Tuning a minibinder against a replication initiator protein

The starting design is a helical minibinder of 87 residues, modelled against a Replication initiator A N-terminal domain-containing protein from Bacillota. Every structure and binding effect described here is computed rather than measured.

Target: MQNNIFIPYKADTAVPPYLPFPRFLIPLALSNDAKVLYTLLFDRAGISKENGFIETDGTVRLYFTVQEAKEKLHRSRQVTTRAFQELERSGLIVRRKQGLGRPAVITLRIPAGKED

Starting binder: SKEELKKEYLAQLQEMFKKVKKVKSLEELKELADKNADVMIKFGKVAGISPNYALEVLVDQFLDDEEDELVDNLIKFMKKKIKKILQ

A model of the two together, with the target as the first chain:
Amino acid sequence: MQNNIFIPYKADTAVPPYLPFPRFLIPLALSNDAKVLYTLLFDRAGISKENGFIETDGTVRLYFTVQEAKEKLHRSRQVTTRAFQELERSGLIVRRKQGLGRPAVITLRIPAGKED
Amino acid sequence: SKEELKKEYLAQLQEMFKKVKKVKSLEELKELADKNADVMIKFGKVAGISPNYALEVLVDQFLDDEEDELVDNLIKFMKKKIKKILQ
Repeated sequence: MQNNIFIPYKADTAVPPYLPFPRFLIPLALSNDAKVLYTLLFDRAGISKENGFIETDGTVRLYFTVQEAKEKLHRSRQVTTRAFQELERSGLIVRRKQGLGRPAVITLRIPAGKED
Repeated sequence: SKEELKKEYLAQLQEMFKKVKKVKSLEELKELADKNADVMIKFGKVAGISPNYALEVLVDQFLDDEEDELVDNLIKFMKKKIKKILQ
């Protein structure tokens, strides 16, 4: 999609909608697609937490299909699948399969504090 | 039982996805989507999720290696038919 009109951002311009991009992602050896994907998942986890999708140990449970992710990223299924694999290999997400016909459960992981 | 129905509908949808991999035209793909939209609705109902969401989950599981054009067109046709049925 092509936007035909852009204007200067001025002091009185309302802030456009934005995604909460965690700063810890910036120096990581991940593709930009993986970093944006993590951000989309992090945004979804905030909604999931507020709606009570929380395991007994406090872990936030979220759901996100590859199809939805590719649509929101505006990337191919192949690129999107690789982005999920990057996040899994790096340990930033865990995807738990629930069997055929059931959606995978995703949990996010964040950098541990030095005193964990 | 509910679990037996879920398995039956899932098996029918699995057969549809096998045929999707072998379609030769957009017209054939649309016919296949139209033919199976009702079963997708039934599966979603017994699984406790919307049929559009069920379609996305199953596409991820059955068509993970396929071309974007094929998958996107299947989803487009199926969601359109589902919407028409549920009006």

The binder's third helix lies across the target's Thr65 to Gln67 stretch and its Gly99 to Pro103 loop, which the first two helices also touch. The fourth helix faces target Gln67, Lys70 and Arg77. Each step edits the parent sequence, meaning the best design so far.

1. Q: Binder Leu10 rests on target Leu100, while binder Leu58 grazes target Gly101. Might Leu10Phe + Leu58Lys bind more poorly than the parent sequence? A: Yes, far poorer binding is expected. No reliable bound structure emerges, and either the bulkier ring or the new charge could be responsible.

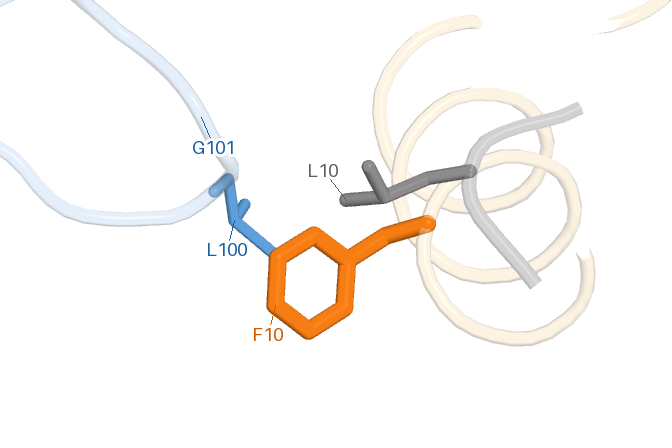
Leu10Phe beside target Leu100 and Gly101, with the old side chain gray, the new one orange and target residues blue. Throughout, dashed lines are the polar contacts of just the one model drawn; the description keeps to bonds found in a majority of the models.

2. Q: In helix 3, binder Asp60 hydrogen-bonds to the backbone of target Val66 and Gln67 and forms a salt bridge with target Arg77. How would Asp60Met fare against the parent sequence? A: Far worse, by prediction. The binder cannot be placed with confidence, plausibly because methionine lacks the carboxylate behind those interactions.

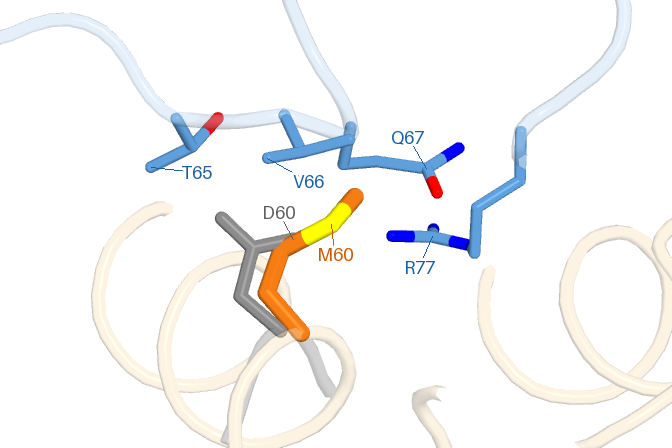
Asp60Met laid onto the earlier pose, with target Thr65, Val66, Gln67 and Arg77.

3. Q: Binder Phe43, in helix 2, leans on target Gly101. Is Phe43Tyr a tighter or a looser binder? A: Neither; predicted affinity is about unchanged. Tyrosine hydrogen-bonds to that glycine's backbone, perhaps only repaying the cost of pulling its hydroxyl from water. The edit is dropped.

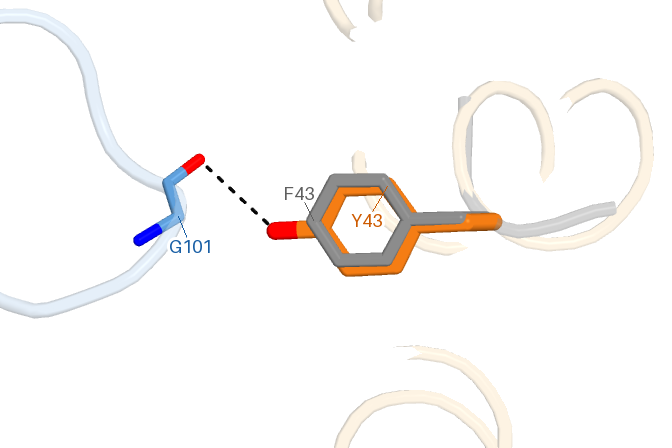
Phe43Tyr next to target Gly101.

4. Q: Binder Gln61 hydrogen-bonds to the backbone of target Gly99, Gly101 and Arg102, and both it and its neighbor Phe62 touch target Leu100. Might Gln61His + Phe62Val weaken binding? A: Yes, a large loss is predicted. No convincing complex forms. The fit against the loop probably suffers, but the two effects cannot be separated.

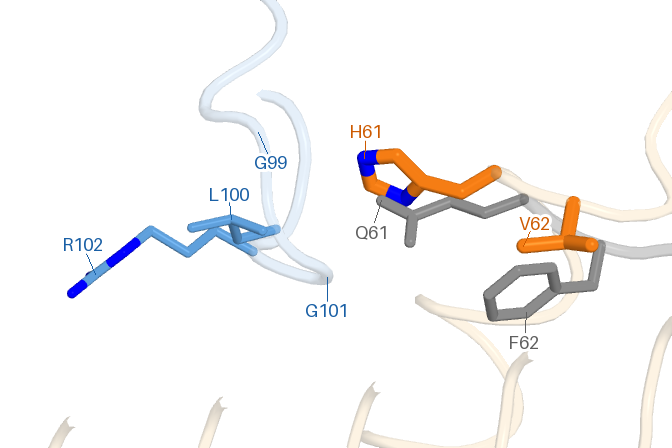
Gln61His + Phe62Val against target Gly99 to Arg102.

5. Q: Binder Val57 sits against target Arg102 and Pro103, and binder Val71 brushes target Gln67 and Arg77. How would Val57Trp + Val71Tyr fare? A: It is expected to bind far worse than the parent sequence. Its placement is uncertain, and one or both aromatic rings may be too large for the space.

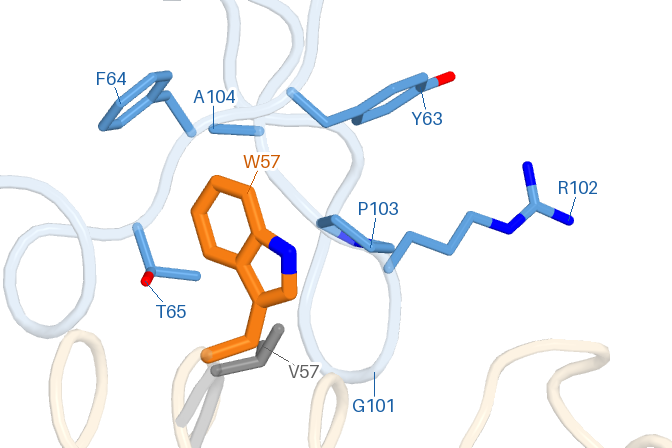
Val57Trp among target Tyr63 to Thr65 and Gly101 to Ala104.

6. Q: Binder Asp60 links the target's Val66 and Gln67 backbone with its Arg77. Is Asp60Tyr tighter or looser? A: Much looser in the prediction, with no dependable binding geometry. A ring does as poorly as flexible methionine, suggesting that this site needs a short, acidic side chain.

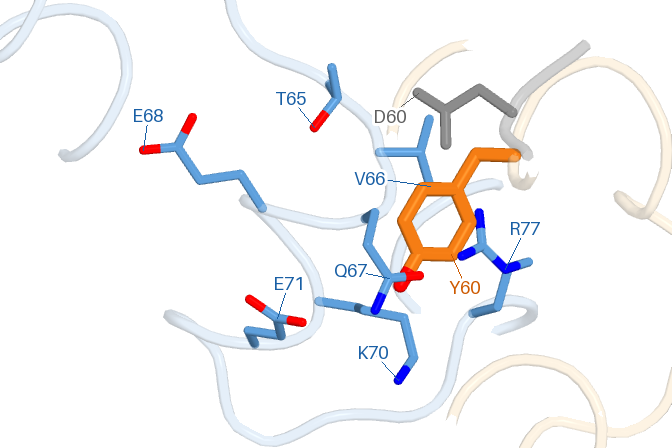
Asp60Tyr laid onto the earlier pose, near target Thr65, Val66, Gln67 and Arg77.

7. Q: Binder Tyr53 lies on target Thr65 and Pro103. Binder Asp68 pairs with target Lys70 and hydrogen-bonds to the target's Arg77 backbone. Might Tyr53Phe + Asp68Ser bind more poorly? A: No; computed binding is similar, and the parent sequence stays. Phenylalanine keeps the packing, while serine hardly reaches Arg77. New contacts may compensate, with binder Asp65 meeting target Thr81 and binder Val71 meeting Arg77.

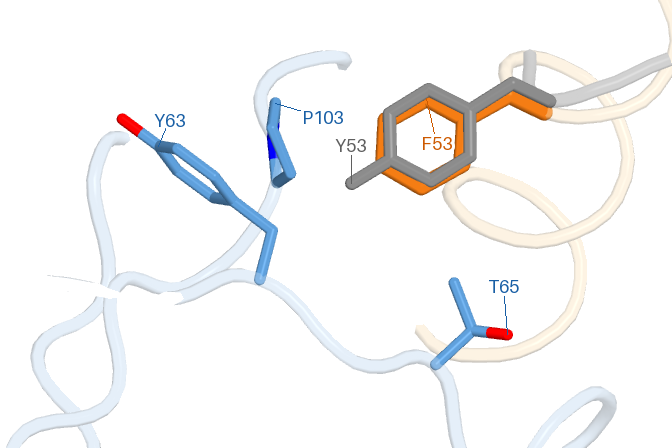
Tyr53Phe with target Tyr63, Thr65 and Pro103.

8. Q: Asp64, in a binder loop, only skims target Arg77. How would a binder carrying Asp64Val fare? A: It is predicted to be on par with the parent sequence, which is retained. Valine makes equally little contact, so this position seems to contribute little.

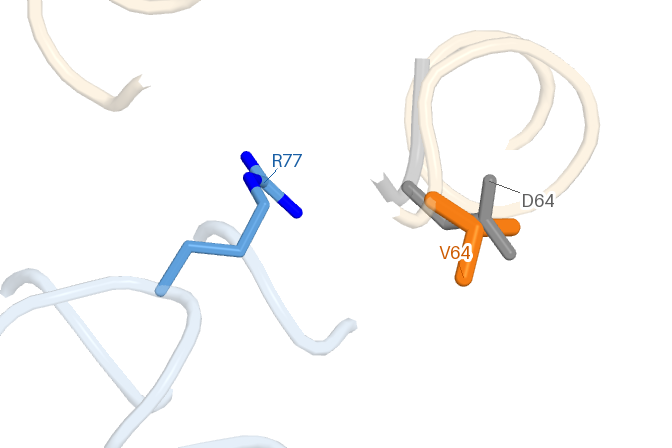
Asp64Val near target Arg77.

9. Q: Binder Lys79, in helix 4, has no lasting contact with the target. Is Lys79Arg tighter or looser? A: Tighter, as modelled, and the edit is carried forward. Arginine forms a salt bridge with target Glu71, probably because its longer reach and broad guanidinium group engage the carboxylate more easily.

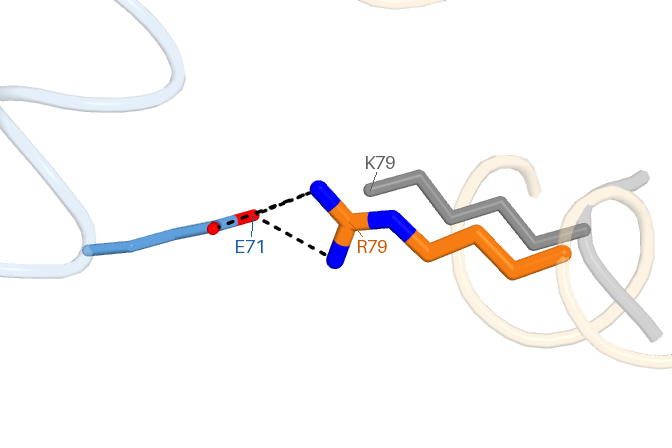
Lys79Arg and target Glu71.

10. Q: Binder Arg79 now pairs with target Glu71. Might Arg79Asn bind more poorly? A: Yes, poorer binding is expected, so arginine stays. The short, neutral asparagine loses the salt bridge, and a new hydrogen bond from binder Asp72 to target Gln67 apparently cannot make up for it.

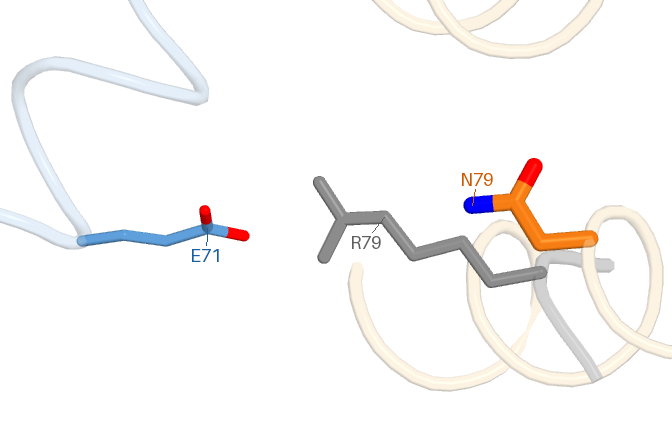
Arg79Asn and target Glu71.

11. Q: Binder loop residue Asp65 has no consistent target partner, while binder Asp68 contacts target Lys70, Ser76 and Arg77. How would Asp65Glu + Asp68Ala fare? A: Better binding is predicted, and both edits join the parent sequence. Glutamate touches target Thr81, and alanine nestles against target Arg77 and Gln78. Arg77 also gains packing from binder Val71 and a salt bridge from binder Asp72. The smaller residue may let helix 4 settle more snugly, though this step cannot credit either edit.

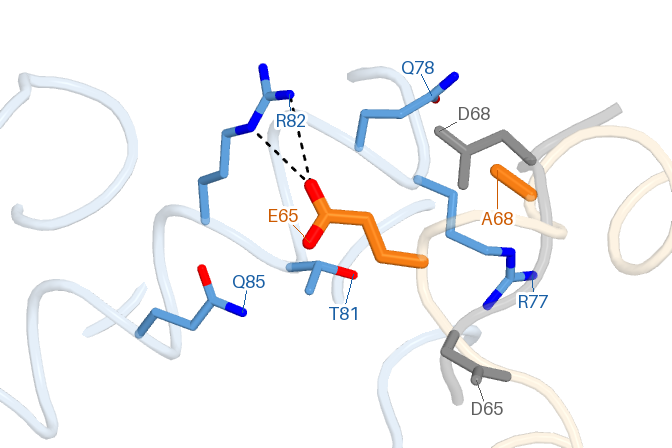
Asp65Glu + Asp68Ala, with the old binder laid onto the new pose, near target Arg77, Gln78, Thr81 and Arg82.

12. Q: Binder Val71 now presses on target Arg77. Is Val71Ala tighter or looser? A: Tighter by computation, so this becomes the parent sequence. Alanine still touches Arg77, while binder Tyr53 and Asp60 gain packing on target Pro103 and Thr65, respectively. Trimming helix 4 may help helix 3 seat itself.

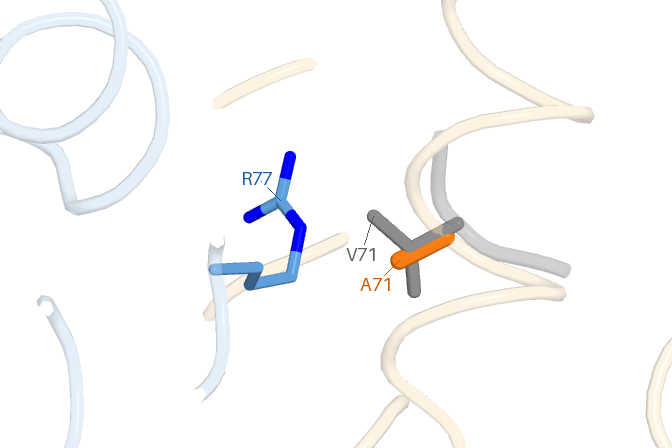
Val71Ala beside target Arg77.

13. Q: Binder Asp72 forms salt bridges with target Lys70 and Arg77. Might Asp72Tyr weaken binding? A: Yes, far weaker binding is expected. The modelled complex is unreliable, probably because a bulky, neutral ring cannot satisfy those positive charges.

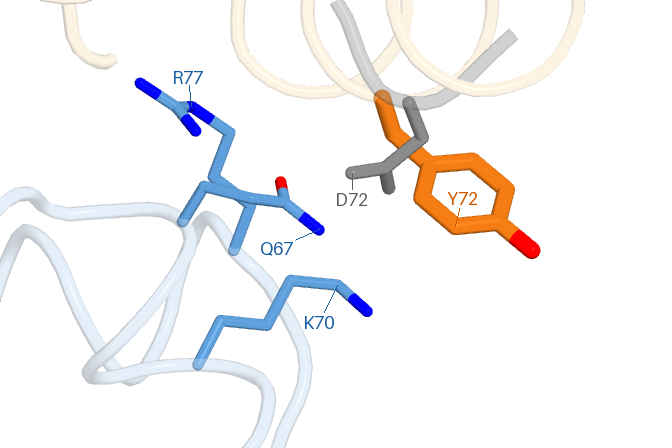
Asp72Tyr with target Gln67, Lys70 and Arg77.

14. Q: Binder Val59 lightly touches target Arg77, and binder Gln61 holds the backbone of the target's Gly99 to Arg102 stretch. How would Val59Asp + Gln61Arg fare? A: Far worse than the parent sequence, by prediction. Aspartate pairs with Arg77, but binder Asp72 loses that partner and binder Tyr53 leaves target Thr65. The new arginine hydrogen-bonds to the backbone of target Gln98 and Gly99, yet sits near target Lys97. Charge repulsion, competition for Arg77 or both could explain the loss.

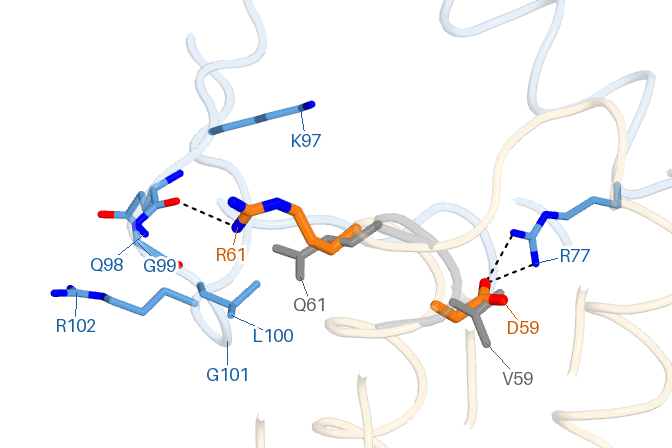
Val59Asp + Gln61Arg with target Arg77 and Lys97 to Arg102.

15. Q: Binder Glu65 touches target Thr81 and by now pairs with target Arg82. Is Glu65Asp tighter or looser? A: Neither; predicted affinity roughly matches the parent sequence, which keeps glutamate. Aspartate retains Thr81 and trades the salt bridge for a hydrogen bond to target Gln85. This reversal suggests that Asp68Ala supplies most of the gain in step 11.

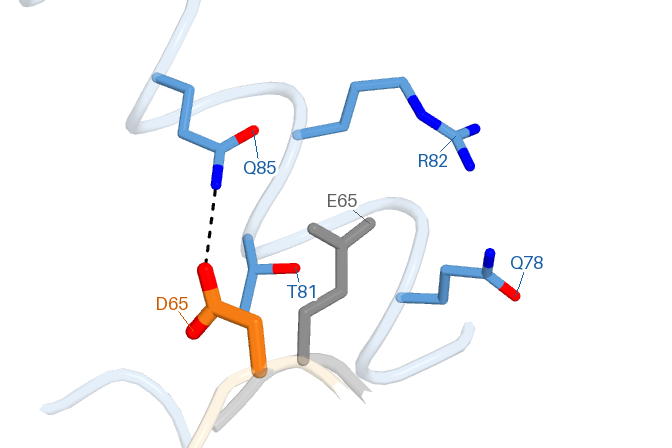
Glu65Asp near target Gln78, Thr81, Arg82 and Gln85.

16. Q: Binder Gln61 still hydrogen-bonds to the target loop's backbone and rests on its Leu100. Might Gln61Asp bind more poorly? A: No; similar binding is expected, and glutamine stays. Aspartate only grazes target Lys97, Gly101 and Arg102, and binder Phe62 loses Leu100. The contacts do not explain this tolerance, though attraction to the positive loop may help.

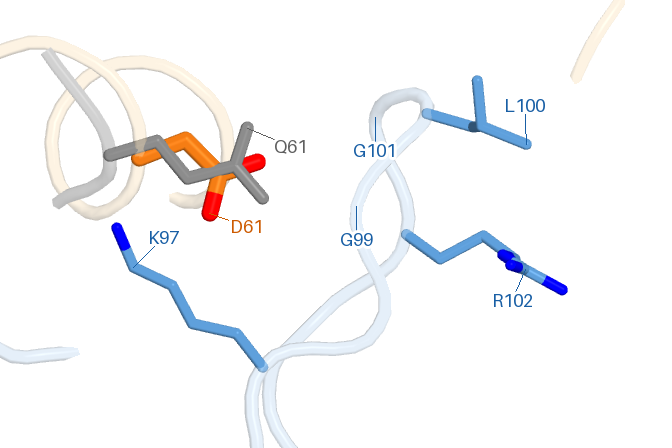
Gln61Asp with target Lys97 and Gly99 to Arg102.

The best design overall comes from step 12 and carries Asp65Glu + Asp68Ala + Val71Ala + Lys79Arg. It is predicted to bind far better than the start, with a confidently modelled interface.

Final binder: SKEELKKEYLAQLQEMFKKVKKVKSLEELKELADKNADVMIKFGKVAGISPNYALEVLVDQFLDEEEAELADNLIKFMRKKIKKILQ

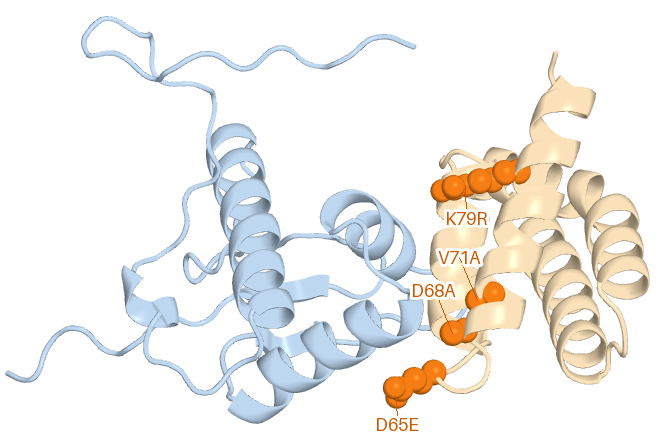
The final complex, with the target pale blue, the binder pale orange and side chains that differ from the start as orange spheres.

For this target, the predictions favor short acids at binder positions 60 and 72, the first facing the target's Val66 backbone and the second its Lys70 and Arg77. They also favor arginine at binder position 79 to reach target Glu71, and alanine against target Arg77 at binder position 71 and probably 68. Binder Leu10, Phe43, Tyr53, Val57 and Phe62 supply hydrophobic packing along the target's Leu100 to Pro103 stretch, and either phenylalanine or tyrosine appears acceptable at 43 and 53.

Elsewhere on the binder, the predictions tolerate valine at 64, either acid at 65, and glutamine or aspartate at 61. They argue against large neutral residues at 60 or 72 and a short neutral one at 79. With less certainty, since the evidence comes from paired edits, they also discourage bulky rings at binder positions 57 and 71 and added positive charge facing the target loop that carries Lys97 and Arg102.